The target was an acylphosphatase from unclassified Candidatus Micrarchaeota.

Target sequence: MACKRFVFEGRVQGVCFREKAARVARELGVKGWVRNLSGGGVECVVEGDAGEFLERVKNLSFPVRVDRVTQQDCAPERFDGFKVRASK

Starting antibody Fv, numbered sequentially along each chain: VH: QVQLQESGPGLVKPSETLSLTCTVSGGSSSSSVYKYGWIRQPPGKGLEWIGSIYYNGYADYNPSLKSRVTISVDTSKNQFSLKMNSMTAADTAVYYCAREEFTLVSPNVGEYVLNIKYWGQGTLVTVSS VL: QSALTQPPSVSGAPGQRVAISCTGSSANIGPNNLVHWYQQLPRTAPKLLIYGNSARASGVPDRFSGSQSGTSASLVITGLQPEDEADYFCQSYDSSLDGYVFGTGTKVTVL

Structure prediction before any mutation:
């Protein structure tokens, strides 16, 4: 299974982004995790339908506002569902 | 191919409420993944962002205007609107509606950035007694 | 006040290079605050020119380039052409205001 790493930037911390991203992941059946970054962004690692996950999450409504997304391939991991992880 | 068209009165009396509508047509005009905004430009002057609306009906507003501005969306008509109360001569401007979209910056990194990609033609609103 | 500051005007002869500065603050220009540029031809709506600091919008010639450093951004036009005579605006998101801010605008005159 392909694994993608995303970094989301904008008004993405303090706006329930991680909880909303986790809900999207569960609706799509994708595995992985989400966490806040110290620089103010949010990092996601996703196994499964990463394209649909990206489309849903980058277009989340108020109070979330995504301004930039970067993505890259990542090494496959063993994921236990989709988790919210501690901030890095 | 996407087109945005402003409509509404070109003349408003002082203290009255401006009401403008933007109609989205052409291309992929379904609005669930796009954000829409209003920007104005007084004659011969610069651009001022008024606010942006999300598909779910919530809006972000310029703090200096927020107390007298309401933006709304009618998804059944592919329209969004601006109401601005208590108009004064200082509010005379060309009013633009716009659509915000993600655009790919770098396919190698897969970078997308949000930007104000499409603008309407603008409509002049004059506030005169 | 969080307007982005631009020179009111710059000018150059055809073929010359002009540069337009856009000066902000740490709240609106920096690593997490991307700068976009718009061209406004006379009596027309603004049109996206540069986005994400340096990416050219579709159809924009490569003589237009953008950059960002510190709390400032720059738009450079090389090989200036008569059709480049227009107003140019920078724009970013201001994180302290939670809103978009535009630059004061620069009129480019081709001599």
């Amino acid at each position: 299974m392909a694994c993608k790493r995303f970094v989301f930037e904008g008004r993405v911390q303090g706006v329930c982004f991680r909880e909303k991203a986790a809900r999207v992941a569960r609706e799509l059946g994708v595995k992985g995790w989400v966490r806040n970054l110290s620089g103010g962004g949010v990092e996601c690692v996703v196994e499964g339908d990463a394209g649909e996950f990206l489309e849903r999450v980058k277009n989340l409504s108020f109070p979330v506002r995504v301004d930039r997304v970067t993505q890259q391939d990542c090494a496959p991991e063993r994921f236990d569902g989709f988790k919210v992880r501690a901030s890095k | 191919q996407v087109q945005l068209q402003e409509s509404g009165p070109g003349l408003v009396k002082p203290s009255e409420t401006l009401s403008l509508t933007c109609t989205v047509s052409g291309g992929s005009s379904s609005s669930s993944v796009y954000k829409y905004g209003w920007i104005r430009q007084p004659p011969g002057k610069g651009l001022e962002w008024i606010g942006s609306i999300y598909y779910n009906g919530y809006a972000d507003y310029n703090p200096s205007l927020k107390s007298r501005v309401t933006i709304s969306v009618d998804t059944s008509k592919n329209q969004f609107s601006l109401k601005m109360n208590s108009m004064t001569a200082a509010d005379t401007a060309v009013y633009y509606c716009a659509r915000e979209e993600f655009t790919l910056v770098s396919p190698n990194v897969g970078e997308y950035v949000l930007n104000i990609k499409y603008w309407g033609q603008g409509t002049l609103v004059t506030v005169s007694s | 006040q969080s307007a982005l500051t631009q020179p009111p005007s710059v000018s150059g002869a055809p073929g010359q290079r002009v540069a337009i500065s856009c000066t902000g603050s740490s709240a609106n220009i920096g690593p997490n605050n991307l700068v976009h540029w718009y061209q406004q031809l006379p009596r027309t709506a603004p049109k996206l020119l540069i986005y994400g600091n340096s990416a050219r919008a579709s159809g924009v010639p490569d003589r237009f380039s953008g950059s960002q450093s510190g709390t400032s951004a720059s738009l450079v036009i090389t090989g200036l052409q008569p059709e480049d005579e227009a107003d140019y605006f920078c724009q970013s998101y201001d994180s302290s205001l939670d809103g978009y801010v535009f630059g004061t605008g620069t009129k480019v005159t081709v001599l």

All structures were computed, and each change in binding reflects how a structure prediction model scored that variant's interface, so nothing here was measured.

## Design 1: positions VH 111 and VL 32

VH E111F and VL N32E together were predicted to weaken binding greatly relative to the starting antibody, which remained the parent. In CDR-H3, E111 had lain against target strand residues R68 and T70, forming a salt bridge with R68. Phenylalanine kept only the packing against R68. In CDR-L1, VL E32 gained a backbone hydrogen bond to that arginine. Neither replacement was tested alone, so the blame could not be assigned.

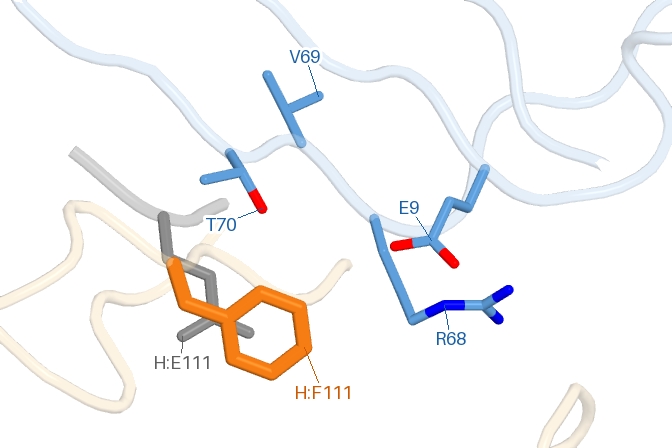
VH E111F beside target R68 and T70, with the old side chain gray, the new one orange and target residues blue. Each close-up shows one of several predicted models, with close polar atoms joined by dashes; the text counts only contacts that most of the models share.

## Design 2: positions VH 110, 111 and 112

With VH G110Q, E111I and Y112L, predicted binding was improved. Q110 rested against target Q71 and formed a backbone-to-backbone hydrogen bond with it, where glycine had made only glancing contact. I111 gave up the salt bridge but still covered target R68 and T70, and L112 preserved the backbone bond to target V69. Longer pairing between CDR-H3 and the target strand may have helped. All three replacements were carried forward.

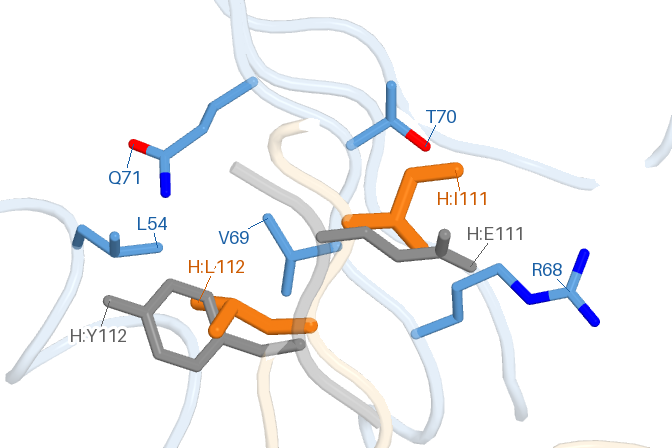
VH Y112L and E111I beside target R68, V69, T70 and Q71.

## Design 3: positions VH 58 and 112

The combination of VH Y58F and L112S was far inferior to the parent by the score. In CDR-H2, F58 still touched target S61 but lost F62. S112 kept the backbone bond to target V69, which does not require a particular side chain. Losing leucine's nonpolar bulk could have mattered, but the two effects were not separated.

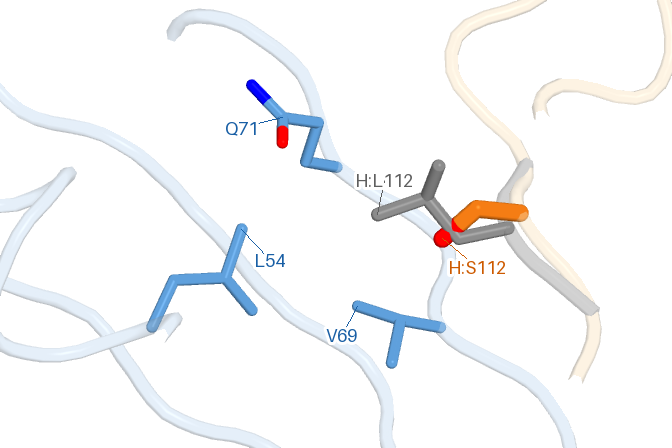
VH L112S near target L54, V69 and Q71.

## Design 4: positions VH 54 and 102

The modelled interaction got much weaker with VH Y54I and F102E. In the parent, Y54 of CDR-H2 lay against target L60 and S61, and F102 of CDR-H3 against target K58 and V66. The variant could not be placed reliably, leaving its contacts unknown. Glutamate would plausibly be a poor partner for valine and the hydrocarbon stem of lysine.

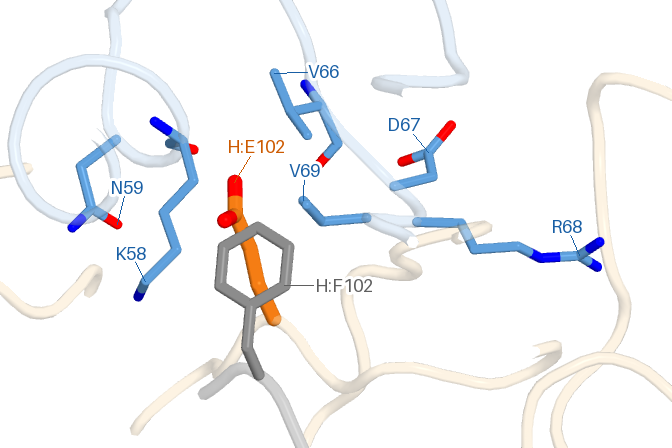
VH F102E, laid onto the parent's pose, near target K58, V66 and D67.

## Design 5: positions VH 102, VH 112 and VL 53

VH F102M, VH L112W and VL N53S were together expected to hurt binding badly. M102 kept target K58 and V66 and added D67, while W112 spread across target L54, V69 and Q71. Position VL 53, in CDR-L2, made no lasting contact before or after. Elsewhere, VL L34 lost target R68 and VH Y54 lost target L60. The bulky tryptophan may have shifted the fit, but the contacts singled out no cause.

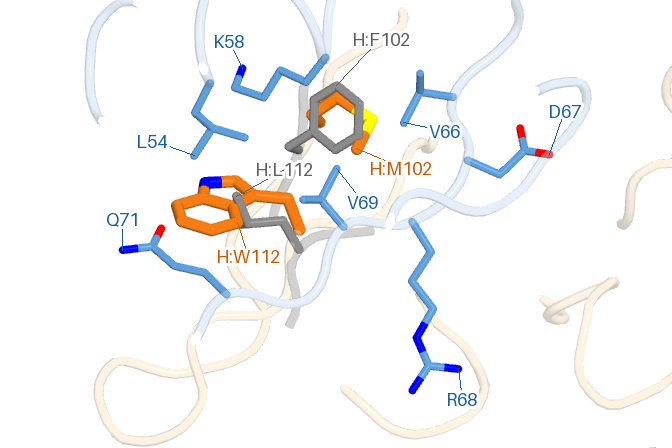
VH F102M and L112W among target L54, K58, V66, V69 and Q71.

## Design 6: position VL 93

VL Y93R reduced predicted binding. This CDR-L3 tyrosine had hydrogen-bonded to target R11 and lain against target R65. Arginine lost the hydrogen bond and brought a positive charge close to R65. Repulsion probably outweighed a new salt bridge between VL D98 and R65.

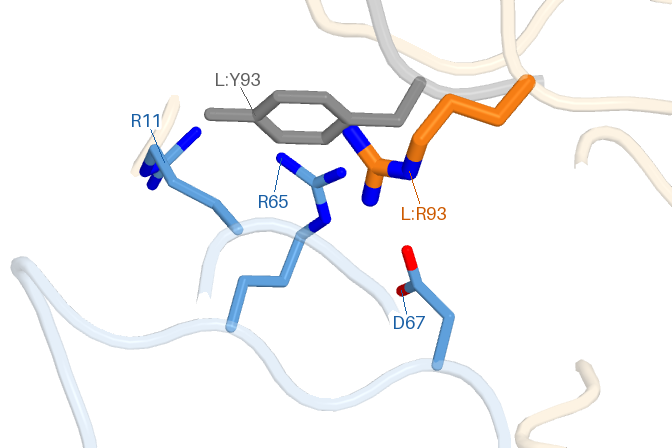
VL Y93R near target R11 and R65.

## Design 7: position VH 112

On its own, VH L112V was predicted to weaken binding sharply. Valine kept the backbone bond to target V69 and even added packing against it, so the contacts did not explain the drop. Leucine's greater reach, or its branching farther from the backbone, may have suited this spot better.

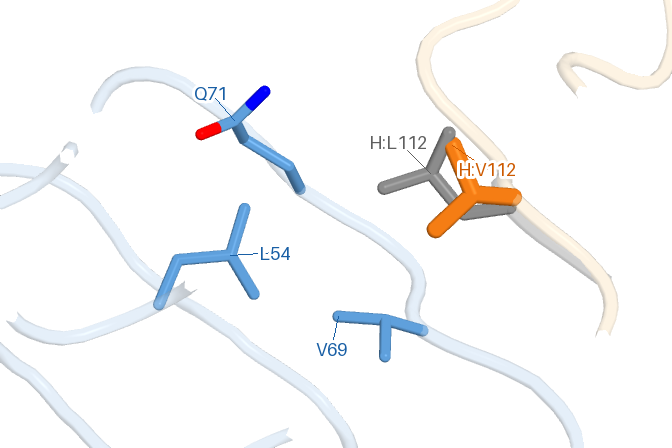
VH L112V near target L54, V69 and Q71.

## Design 8: position VH 114

VH L114W left the modelled interaction much weaker. In the parent's CDR-H3, L114 had both packed against target D67 and paired with its backbone. No trustworthy arrangement emerged for the variant, perhaps because the large indole ring could not fit beside the paired strands.

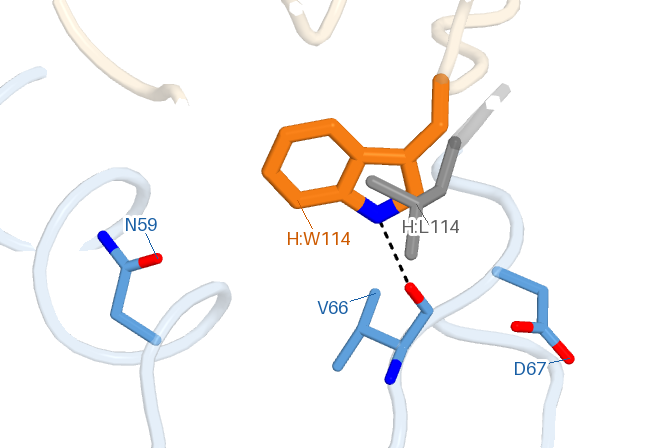
VH L114W near target N59, V66 and D67.

## Design 9: position VH 102

Predicted binding fell steeply with VH F102K, and the binder's position became uncertain. Phenylalanine had bridged target K58, in a helix, and V66, in a strand. Lysine would remove that flat surface and put a positive charge near K58. With no accompanying replacement, the result showed how sensitive this position was.

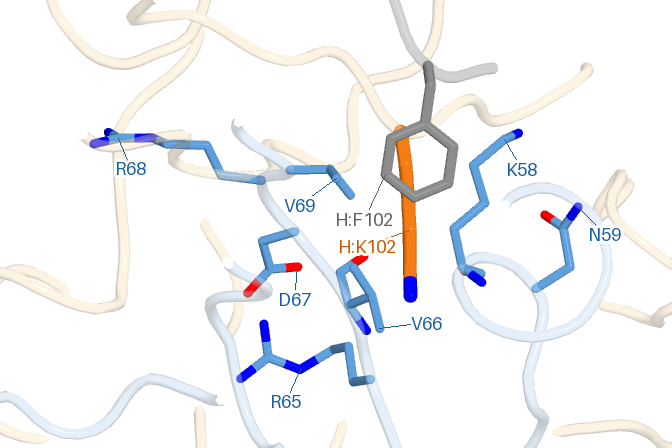
VH F102K, laid onto the parent's pose, near target K58, V66 and R68.

## Design 10: position VH 111

VH I111D was inferior to the parent by the score. Aspartate made a salt bridge to target R68 and a hydrogen bond to target T70, but lost isoleucine's packing against R68. Charged groups pay a price for shedding water, and covering the arginine's stem was apparently worth more here than pairing with its charge.

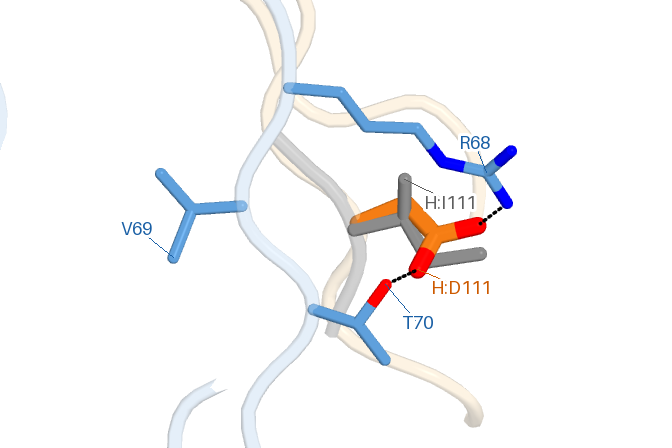
VH I111D beside target R68 and T70.

## Design 11: position VH 58

VH Y58G was predicted to strengthen binding. Tyrosine had rested on target S61 and F62, whereas glycine only grazed F62. Nearby, VH Y54 gained a hydrogen bond to target R11 and VH N56 settled against S61, although Y54 lost target L60 and VH I111 lost target T70. Removing the ring probably let CDR-H2 sit better against the target loop. This design became the parent.

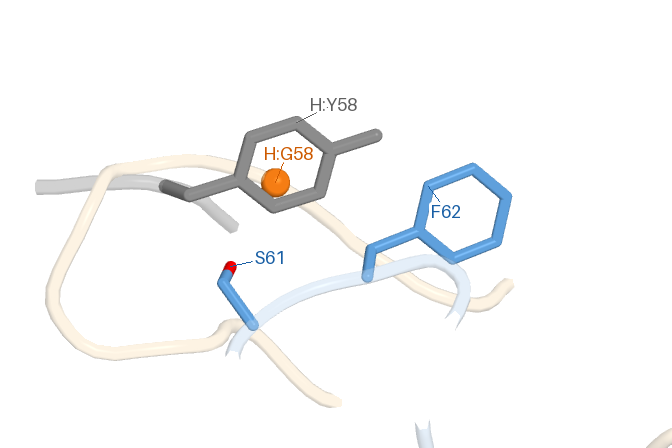
VH Y58G beside target S61 and F62.

## Design 12: positions VH 102 and VL 98

After VH F102H and VL D98S, predicted binding was essentially unchanged, and the parent was retained. Histidine kept the packing against target K58 and traded that against V66 and D67 for a hydrogen bond to the V66 backbone. In CDR-L3, S98 lost the salt bridge to target R11. A flat ring at VH 102 may have been sufficient, though opposing effects could have cancelled.

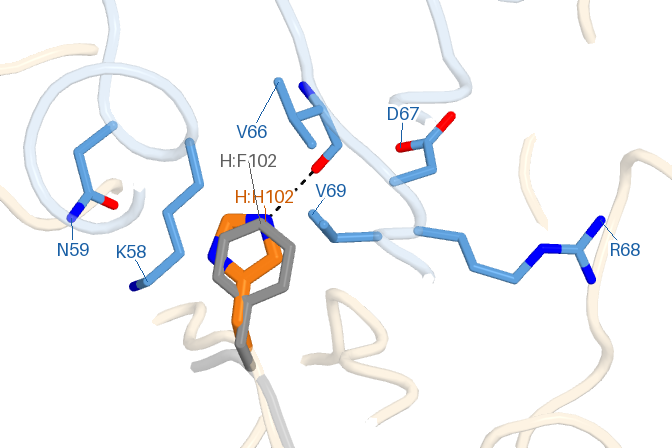
VH F102H near target K58, V66 and D67.

## Design 13: position VH 54

VH Y54G was about level with the parent by the score and was not adopted. It removed the hydrogen bond to target R11 and nearly all packing against target S61 and F62. VH N56 also slipped off S61. The contacts did not explain this tolerance, but the tyrosine seemed less important than it looked.

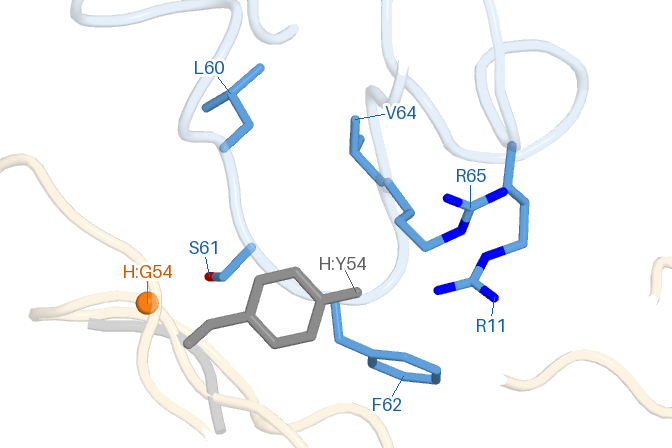
VH Y54G near target R11, S61 and F62.

## Design 14: position VL 93

The modelled interaction held steady with VL Y93H, so tyrosine stayed. Histidine still lay against target R65 and hydrogen-bonded to it instead of R11, while VL D98 gained a salt bridge to R65. Unlike arginine, a mostly neutral polar ring appeared to suit this positively charged patch.

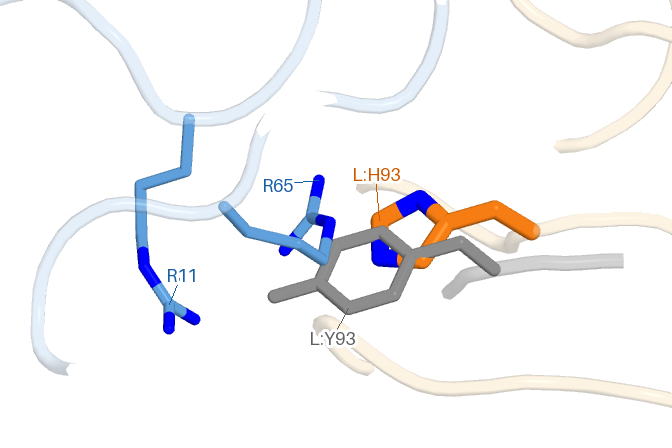
VL Y93H near target R11 and R65.

## Design 15: position VH 114

VH L114V was expected neither to help nor to hurt, and was not kept. Valine preserved both the backbone bond and the packing with target D67. Elsewhere, VH Y34 gained contact with target V66, and CDR-H2 loosened around target S61. A smaller aliphatic side chain seemed adequate here, in contrast to VH 112.

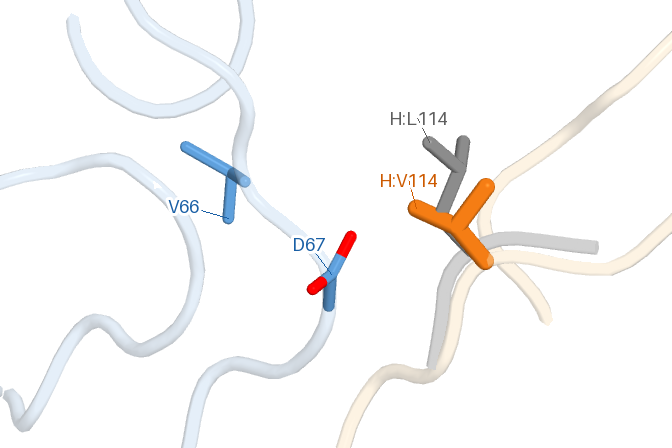
VH L114V beside target V66 and D67.

## Design 16: positions VH 108 and VL 34

VH N108K with VL L34D was superior by the score, and both entered the parent. In CDR-L1, D34 replaced packing against target R68 with a salt bridge, while VH 108, in CDR-H3, made no persistent contact in either form. VH I111 regained target T70 and VL Y100 hydrogen-bonded to target R65, though VL P31 lost its backbone bond to R68. The salt bridge was the likelier cause, but it was not tested alone.

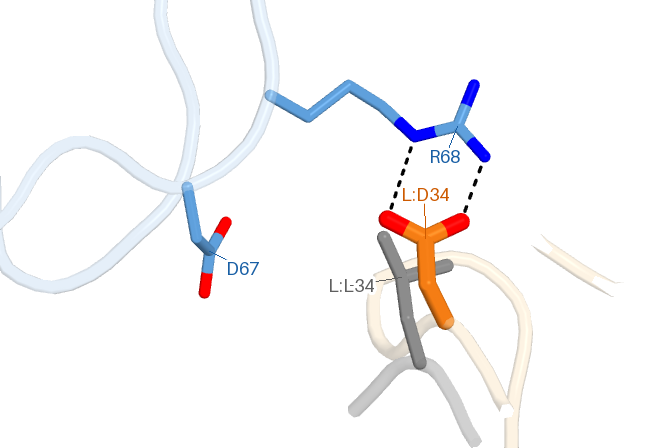
VL L34D beside target D67 and R68.

## Design 17: position VH 114

Made in the new parent, VH L114W was predicted to weaken binding severely. Tryptophan still touched target D67, but the backbone pairing with it gave way to a hydrogen bond to the target V66 backbone. VH Y54 also lost target R11, S61 and F62. The large ring probably pushed the binder out of alignment.

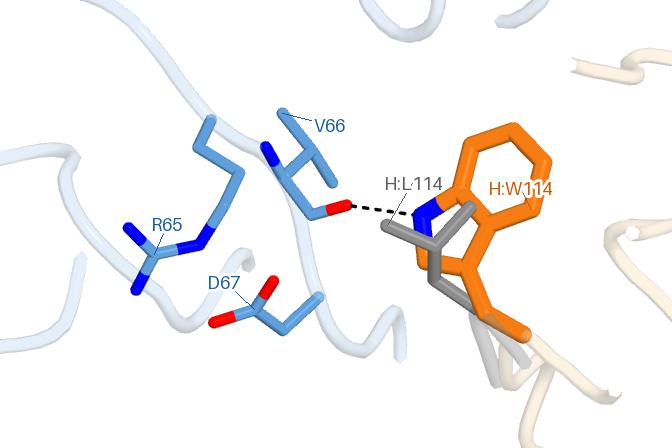
VH L114W near target R65, V66 and D67.

## What the predictions favored

Design 16 was the best overall, far superior to the start by the score and with a confidently predicted interface. It carried VH Y58G, N108K, G110Q, E111I and Y112L, plus VL L34D.

Final sequence: VH: QVQLQESGPGLVKPSETLSLTCTVSGGSSSSSVYKYGWIRQPPGKGLEWIGSIYYNGGADYNPSLKSRVTISVDTSKNQFSLKMNSMTAADTAVYYCAREEFTLVSPKVQILVLNIKYWGQGTLVTVSS VL: QSALTQPPSVSGAPGQRVAISCTGSSANIGPNNDVHWYQQLPRTAPKLLIYGNSARASGVPDRFSGSQSGTSASLVITGLQPEDEADYFCQSYDSSLDGYVFGTGTKVTVL

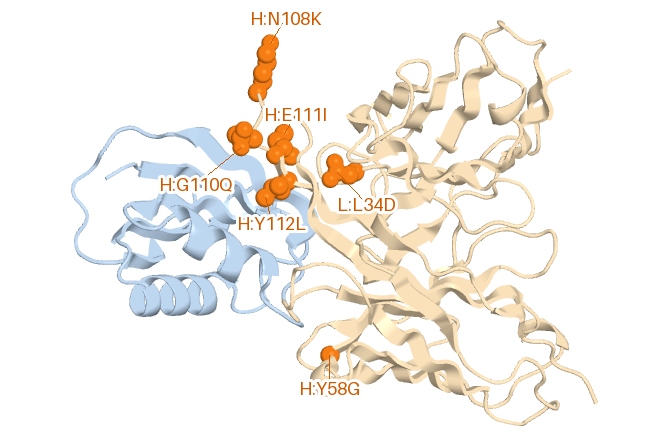
The final complex, with the target pale blue, the binder pale orange and side chains differing from the start as orange spheres.

The predictions favored a CDR-H3 whose backbone paired with target D67, V69 and Q71 through VH L114, L112 and Q110. Along it they preferred a compact aliphatic residue at VH 114, leucine at VH 112, isoleucine at VH 111 and a flat ring at VH 102 against target K58 and V66. Target R68 appeared best served by nonpolar cover from VH 111 and an acid at VL 34. The target's R11 and R65 suited a neutral polar ring at VL 93, and its S61–F62 loop suited glycine at VH 58, with VH Y54 dispensable.

The clearest things to avoid were tryptophan at VH 114, valine at VH 112, aspartate at VH 111, and positive charge at VH 102 or VL 93, each of which reduced predicted binding on its own.